A tryptophan on a strand, with a helix close by, is the most distinctive residue of this site. The target is a YdhG-like domain-containing protein from Rhodopirellula, and the binder is a 64-residue minibinder.

Target sequence: MQNDEKSADSLSDTSVAVHGLIHNVLSRCRSEIEEAGKANASIEWHRRLTGLGIGLTLWSMRSNSTKHRFGIVFKPNGNQMAVEMFKGGRVQPFDVFHLDDLNEEVIRSLITRLLVDAPFK

Starting binder: MIEIVPVRIYGTDEDGNEHSIIRRVPIDVPLEGLSPEERYLAILRYLAKNFDEVDRAFEELFRQ

A model of the two together, with the target as the first chain:
């Protein structure tokens, strides 16, 4: 009988390529965001009750306060990727993508939307 | 060589306030010689496999 642990094993092939893509795009975006002076940016692994994901965490360059963080997290779920946004500790579902629909253009568009909504513009 | 990665663990208290802690997780699998994609895969698989340790840290955050 299949369960969530079996779903994690099924991610080892196709989802791995997509996860590697996500990590690489996040790394480039992190550098671009900081070089443009838009925000401090960090790549973090995130664990919530909804699962484990990798994400981009942003906070204001004009403040050393860490309590006003916001960002985006990519959480695998079977053949889908659940995308969540968080702001000041509140998390909301943002979108869900089939793994075949994710590419660099889509990931960059999500990050652009995150930056438009940034609370410290 | 053992790579240590930060994992931010989140929990919501009874009032709806979200809290988090960072746990530095040693990735106890071989990563030498792997491509960046292969390294990411190995870390993801390791973290998913060791989910119970992450959940224990999460529960301790909310016990007080």
């Amino acid at each position: 009988m299949q369960n969530d642990e079996k779903s994690a094993d099924s991610l080892s092939d196709t989802s791995v390529a997509v996860h590697g893509l996500i990590h690489n795009v996040l790394s480039r975006c992190r550098s671009e965001i900081e070089e443009a002076g838009k925000a401090n940016a960090s790549i973090e692994w995130h664990r919530r009750l909804t699962g484990l994901g990798i994400g981009l965490t942003l906070w204001s360059m004009r403040s050393n306060s860490t309590k006003h963080r916001f960002g985006i997290v990519f959480k695998p779920n079977g053949n889908q990727m659940a995308v969540e946004m968080f702001k000041g500790g509140r998390v909301q579902p943002f979108d869900v993508f089939h793994l075949d629909d994710l590419n660099e253009e889509v990931i960059r568009s999500l990050i652009t939307r995150l930056l438009v909504d940034a609370p410290f513009k | 060589m053992i790579e240590i990665v930060p994992v931010r663990i989140y929990g919501t208290d009874e009032d709806g306030n979200e809290h988090s802690i960072i746990r530095r997780v040693p990735i106890d699998v071989p990563l030498e010689g792997l491509s960046p994609e292969e390294r990411y895969l190995a870390i993801l698989r390791y973290l998913a496999k060791n989910f119970d340790e992450v959940d224990r840290a999460f529960e301790e955050l909310f016990r007080q």

All structures and changes in binding here are computed, and none has been checked by experiment. Each design makes swaps in the incumbent, the best binder so far, and these carry forward only if the design replaces it. Residues belong to the binder unless marked as the target's.

Design 1 makes the helix swaps R45Y, L47V and V54L. The starting binder has no reliable placement on the target, so its contacts are unknown. On a budget reserved for better predicted binding, does this qualify?

Result: It doesn't; predicted binding goes down. The placement stays uncertain, leaving no contacts to explain why.

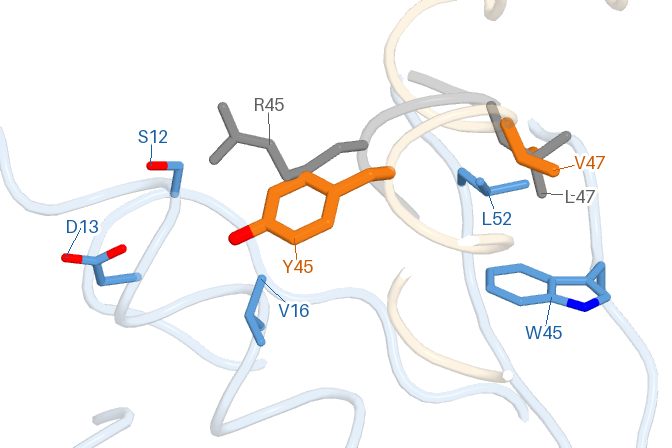
R45Y and L47V appear with target D13, V16, W45 and L52, with old side chains gray, new ones orange and target residues blue. In every panel, a dashed line is a polar contact in that particular model; only those that persist from model to model count as bonds in the text.

Design 2 puts V5F, P6W and R8E in the first strand. In which direction do they push predicted binding?

Result: Downward. With no trustworthy pose, the cause stays open.

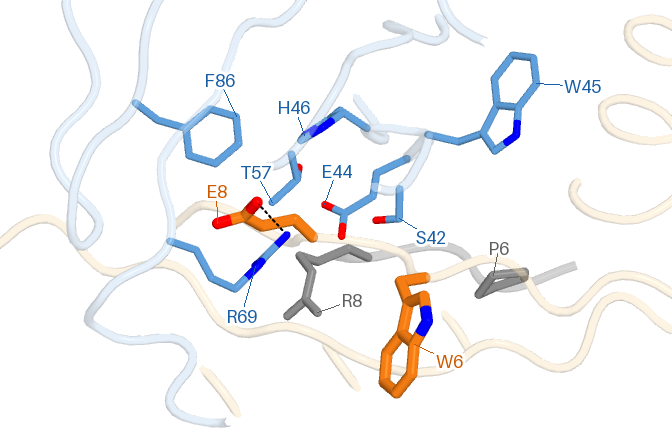
R8E and P6W are shown with target E44, W45, H46 and R69.

Design 3 combines V7I in the first strand with L47R and F58W in the helix. Judge it: does modelled binding drop?

Result: Yes, it drops. Again there is no dependable interface to interpret.

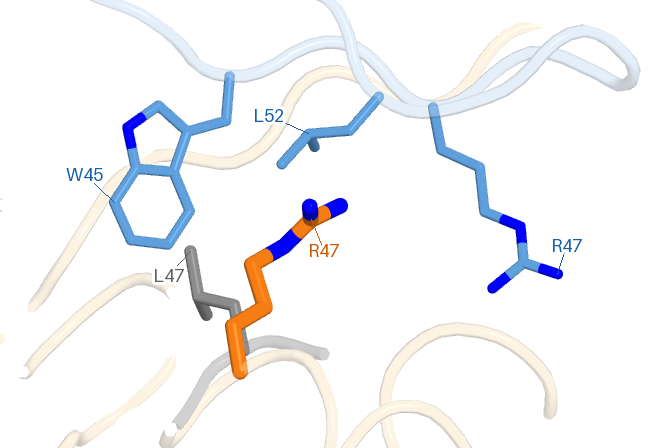
L47R appears with target W45, R47 and L52, the old binder overlaid on the new pose.

Design 4 removes aromatic rings from strand and helix through Y10S and F51A. Does it earn a share of the budget?

Result: It doesn't; predicted binding is flat, and the pose remains unresolved.

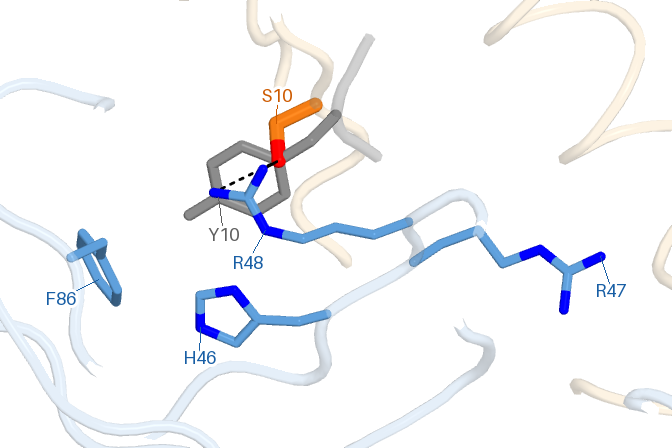
Y10S is drawn with target H46, R47, R48 and F86.

Design 5 shortens first-strand side chains with V7A and I9V. Which way does computed binding move?

Result: Nowhere; it stays about level, still without a settled pose.

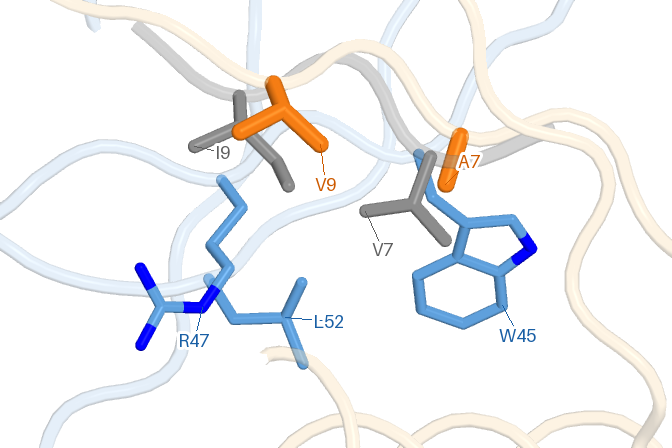
V7A and I9V appear with target W45, R47 and L52.

Design 6 makes I9Q in the first strand and E18D in the second. Does predicted binding fall?

Result: No, it holds roughly steady. No clear pose emerges, and the starting binder remains the incumbent.

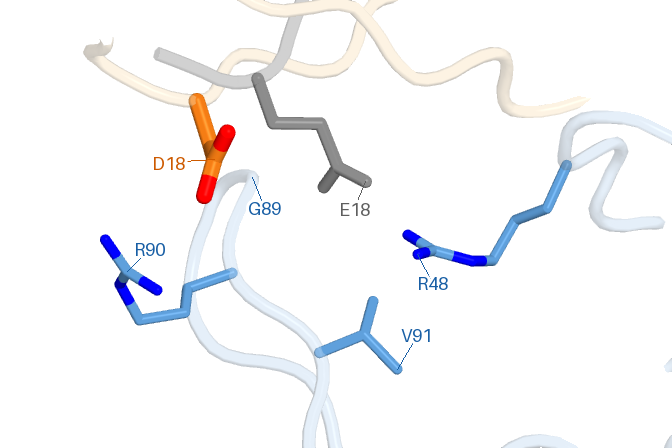
E18D is shown with target R48, G89, R90 and V91.

Design 7 enlarges helix residues with L44Y, A48M and V54L. Does it qualify for the budget?

Result: It qualifies; predicted binding goes up greatly, making this the incumbent. In a now well-defined pose, Y44 rests against target W45, L52 and P76, M48 meets target L52, and L54 has no lasting contact. The larger side chains probably fill out a hydrophobic patch, though no swap is tested alone.

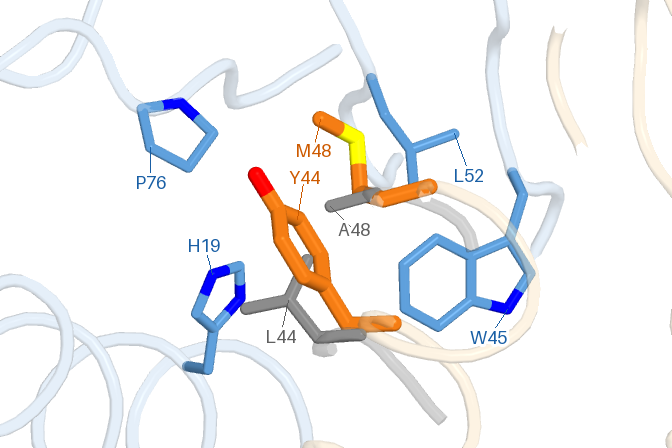
L44Y and A48M appear with target H19, W45, L52 and P76.

Design 8 pairs Y10Q with the reversal Y44L. Y10 hydrogen-bonds to target H46, lies against target H46, R48 and V91, and pairs its backbone with target R47; Y44 covers the patch just described. Where does predicted binding go?

Result: Steeply downward, and the pose becomes uncertain. Losing either ring's broad packing surface could be responsible.

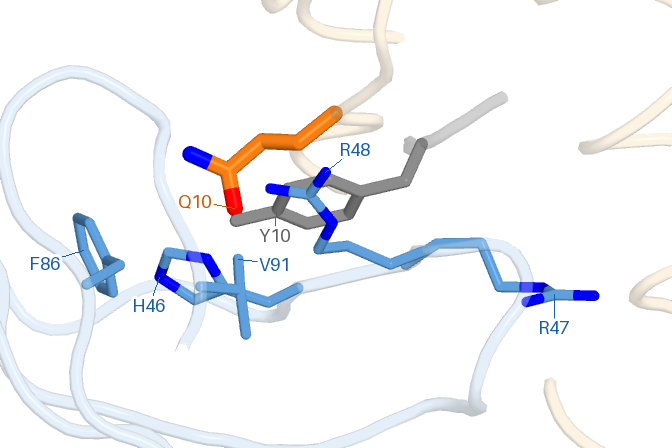
Y10Q is drawn with target H46, R47, R48 and V91.

Design 9 makes R8E and E37L. R8 forms a salt bridge with target E44 and backbone hydrogen bonds with target W45 and R47, while helix residue E37 touches target G20. Does modelled binding drop?

Result: Yes, sharply, leaving no reliable pose. Glutamate at position 8 may repel target E44, despite the positive target R69 nearby, but E37L could also contribute.

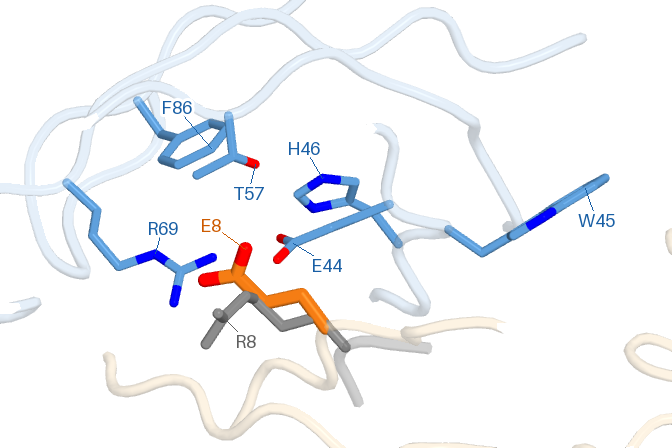
R8E appears with target E44, W45, H46 and R69.

Design 10 reverses helix swaps with Y44L and M48A. Both old residues touch target L52, and Y44 also reaches target W45 and P76. Is it worth funding?

Result: It isn't; predicted binding goes down. L44 keeps target W45 and L52 but loses target P76, and A48 only grazes target D4. Thinner coverage of the hydrophobic patch is the likely cost.

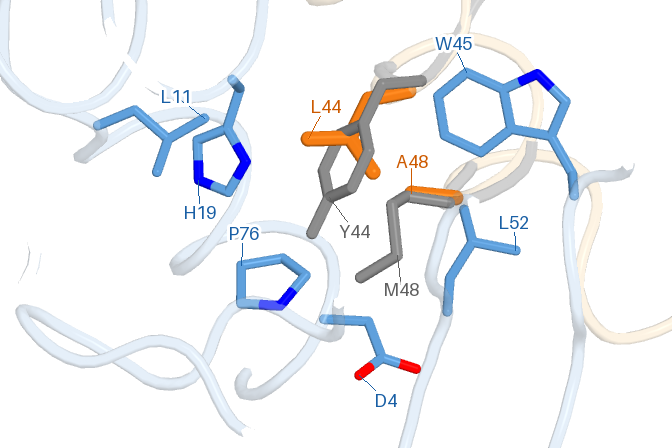
Y44L and M48A are shown with target D4, W45, L52 and P76.

Design 11 makes E18Y and Y44D. E18 forms a salt bridge with target R48, and Y44 sits on target W45, L52 and P76. In which direction is computed binding pushed?

Result: Far downward, with no credible pose. Removing the salt bridge and putting a charge on a hydrophobic patch are both plausible causes.

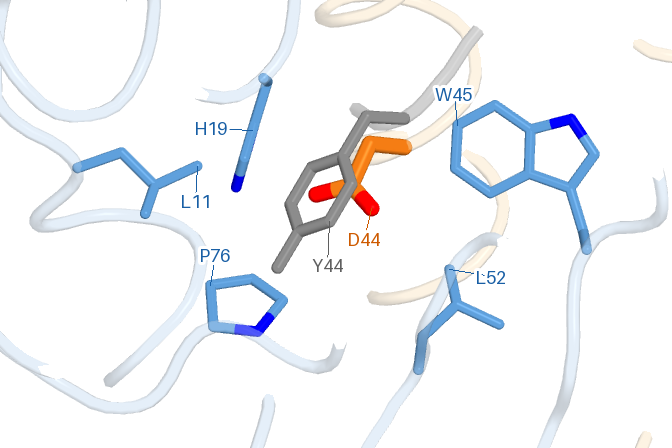
Y44D appears with target H19, W45, L52 and P76.

Design 12 makes V7A and Y10R. V7 leans on target W45, and Y10 on target H46, R48 and V91. Judge this pair: does predicted binding drop?

Result: Yes, heavily, and the placement is no longer clear. Alanine may cover the tryptophan poorly, while arginine may be repelled by target R48.

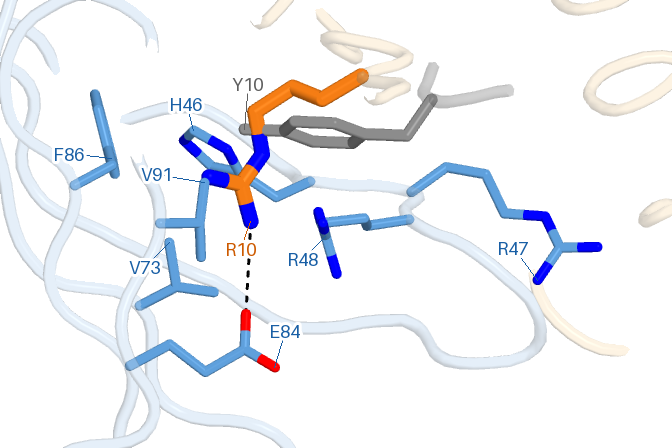
Y10R is drawn with target H46, R48, E84 and V91.

Design 13 changes the helix with E37T and Y40H. E37 touches target G20, and Y40 lies against target H19, H23, W45 and I54. Does it merit the budget?

Result: It does; predicted binding goes up, and this becomes the incumbent. H40 keeps those neighbours and adds hydrogen bonds to target H19, H23 and the backbone of target G20. T37 brushes target N24, and R8 gains contact with target F86. Histidine's compact polar ring seems to suit the target helix, though E37T may share the credit.

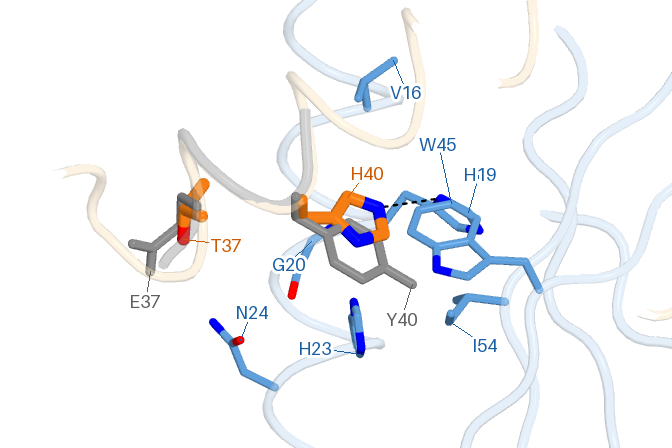
Y40H and E37T appear with target H19, G20, H23, N24 and W45.

Design 14 makes S20N in the second strand and I43V in the helix. S20 skims target G88 and G89, and I43 touches target W45. Which way does predicted binding go?

Result: Strongly downward. N20 hydrogen-bonds to the backbone of target G88, and V43 still meets target W45. Although contacts form elsewhere, P6 loses its backbone bond to target W45 and R8 leaves target F86, suggesting disturbed strand pairing.

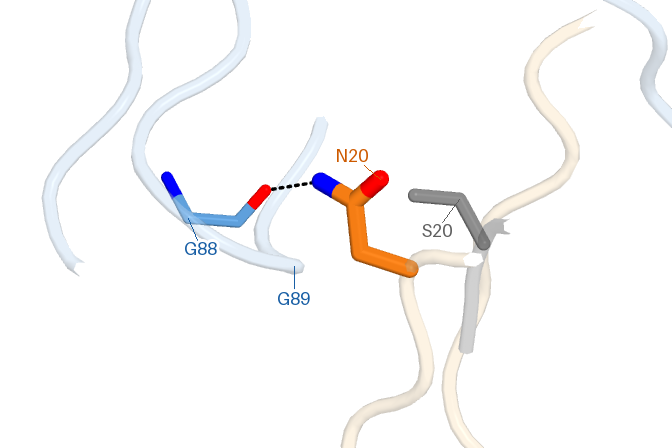
S20N is shown with target G88 and G89.

Design 15 brings L41A, L47Y and K49Y to the helix. L41 touches target V16, L47 meets target W45 and L52, and K49 has no consistent partner. Does modelled binding fall?

Result: Yes, a long way, and no dependable pose remains. Tyrosine may crowd position 47, or alanine may leave a gap at position 41.

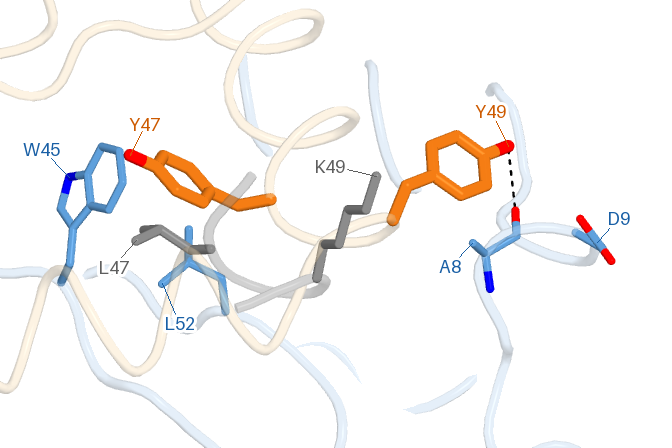
L47Y and K49Y appear with target A8, D9, W45 and L52.

Design 16 makes S20L, P36N and H40Q. S20 lightly touches target G88 and G89, helix residue P36 grazes target N24, and H40 hydrogen-bonds to target H19, G20 and H23. Does it qualify for funding?

Result: It doesn't; predicted binding plunges. L20 has no stable contact, N36 hydrogen-bonds to target H23 and N24, and Q40 retains only target H23. The new bonds apparently cannot replace the histidine's wider fit.

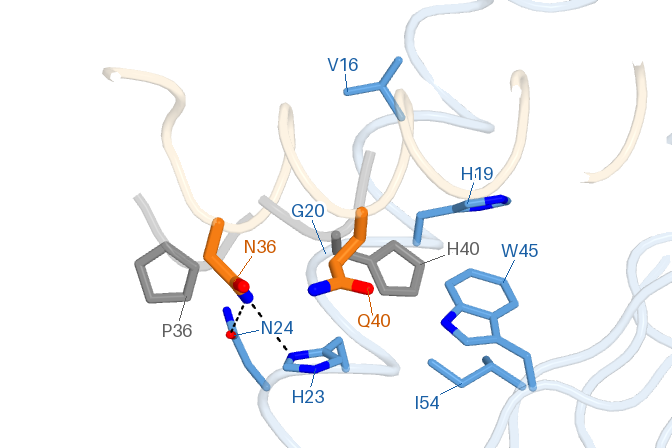
H40Q and P36N are drawn with target H19, G20, H23 and N24.

Design 17 makes Y10L and H40A. Y10 hydrogen-bonds to target H46, and H40 to target H19 and H23. Where do these swaps push computed binding?

Result: Far downward, with the pose in doubt. Neither new side chain can hydrogen-bond, which probably loosens both regions.

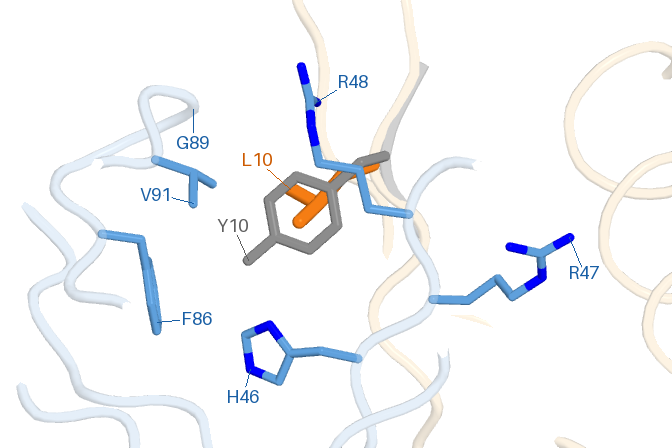
Y10L appears with target H46, R48, G89 and V91.

Design 18 makes I43T and M48I in the helix, where I43 touches target W45 and M48 touches target L52. Judge it: does predicted binding drop?

Result: No, it climbs, and this becomes the incumbent. T43 and I48 keep the same partners, while L54 now reaches target R47. The helix may sit more snugly, but the contacts explain little.

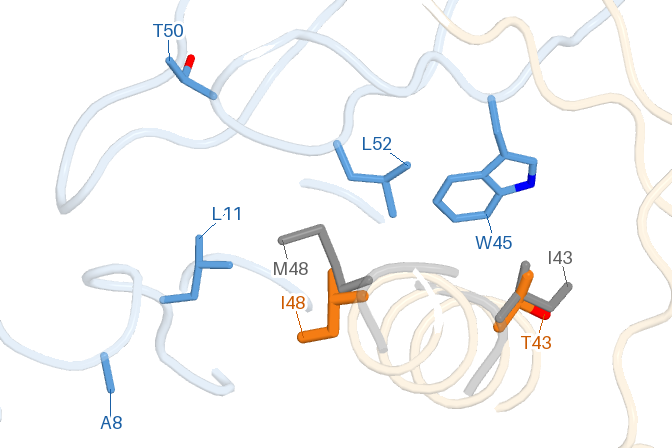
M48I and I43T are shown with target L11, W45 and L52.

Design 19 makes Y10Q and D52E. Y10 lies against target H46, R48 and V91 and pairs with the backbone of target R47; helix residue D52 has no regular partner. Does it deserve the budget?

Result: It doesn't; predicted binding goes down sharply. The binder shifts, and Q10 hydrogen-bonds to target H46, R48 and G88, but the backbone bonds from position 10 to target R47 and from P6 to target W45 disappear. E52 still makes no lasting contact, so the tyrosine ring probably helps keep the strands aligned.

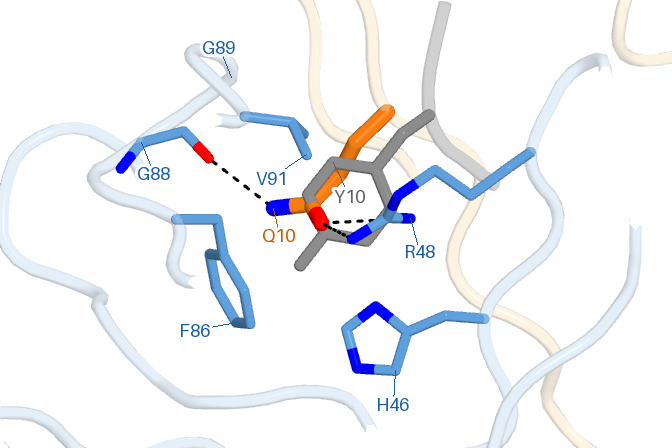
Y10Q appears with target H46, R48, F86, G88 and V91, the old binder overlaid on the new pose.

The best overall is design 18, which differs from the start by E37T, Y40H, I43T, L44Y, A48I and V54L and is predicted to bind far better.

Final binder: MIEIVPVRIYGTDEDGNEHSIIRRVPIDVPLEGLSPTERHLATYRYLIKNFDELDRAFEELFRQ

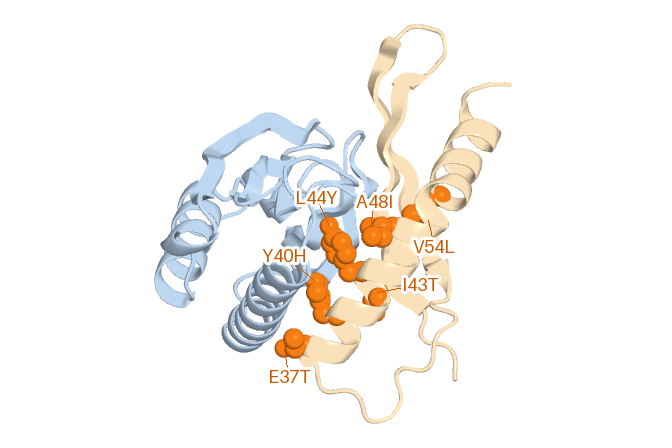
The whole final complex shows the target in pale blue and the binder in pale orange, with side chains changed from the start as orange spheres.

The predictions favor a binder that surrounds target W45 with a strand and a helix. Along the strand, P6, R8 and Y10 pair with the backbone of target W45 and R47, while the nonpolar V5 and V7 lie against the tryptophan. Tyrosine is preferred at position 10, where it offers both a ring and a hydrogen bond.

On the helix, the models favor a large aromatic at position 44, histidine at 40 facing target H19 and H23, and aliphatic side chains at 41, 47 and 48, with threonine accommodated at 43. F51 and L54 extend the packing to target R47. Complementary charges complete the interface: R8 with target E44, E18 with target R48, R45 with target D13, and D55 with target R47.

Because the swaps come in groups, single-position lessons remain inferences. Still, the predictions argue against removing the rings at 10, 40 and 44, placing acids at 8 or 44, enlarging 47, or gaining side-chain hydrogen bonds at the expense of backbone pairing.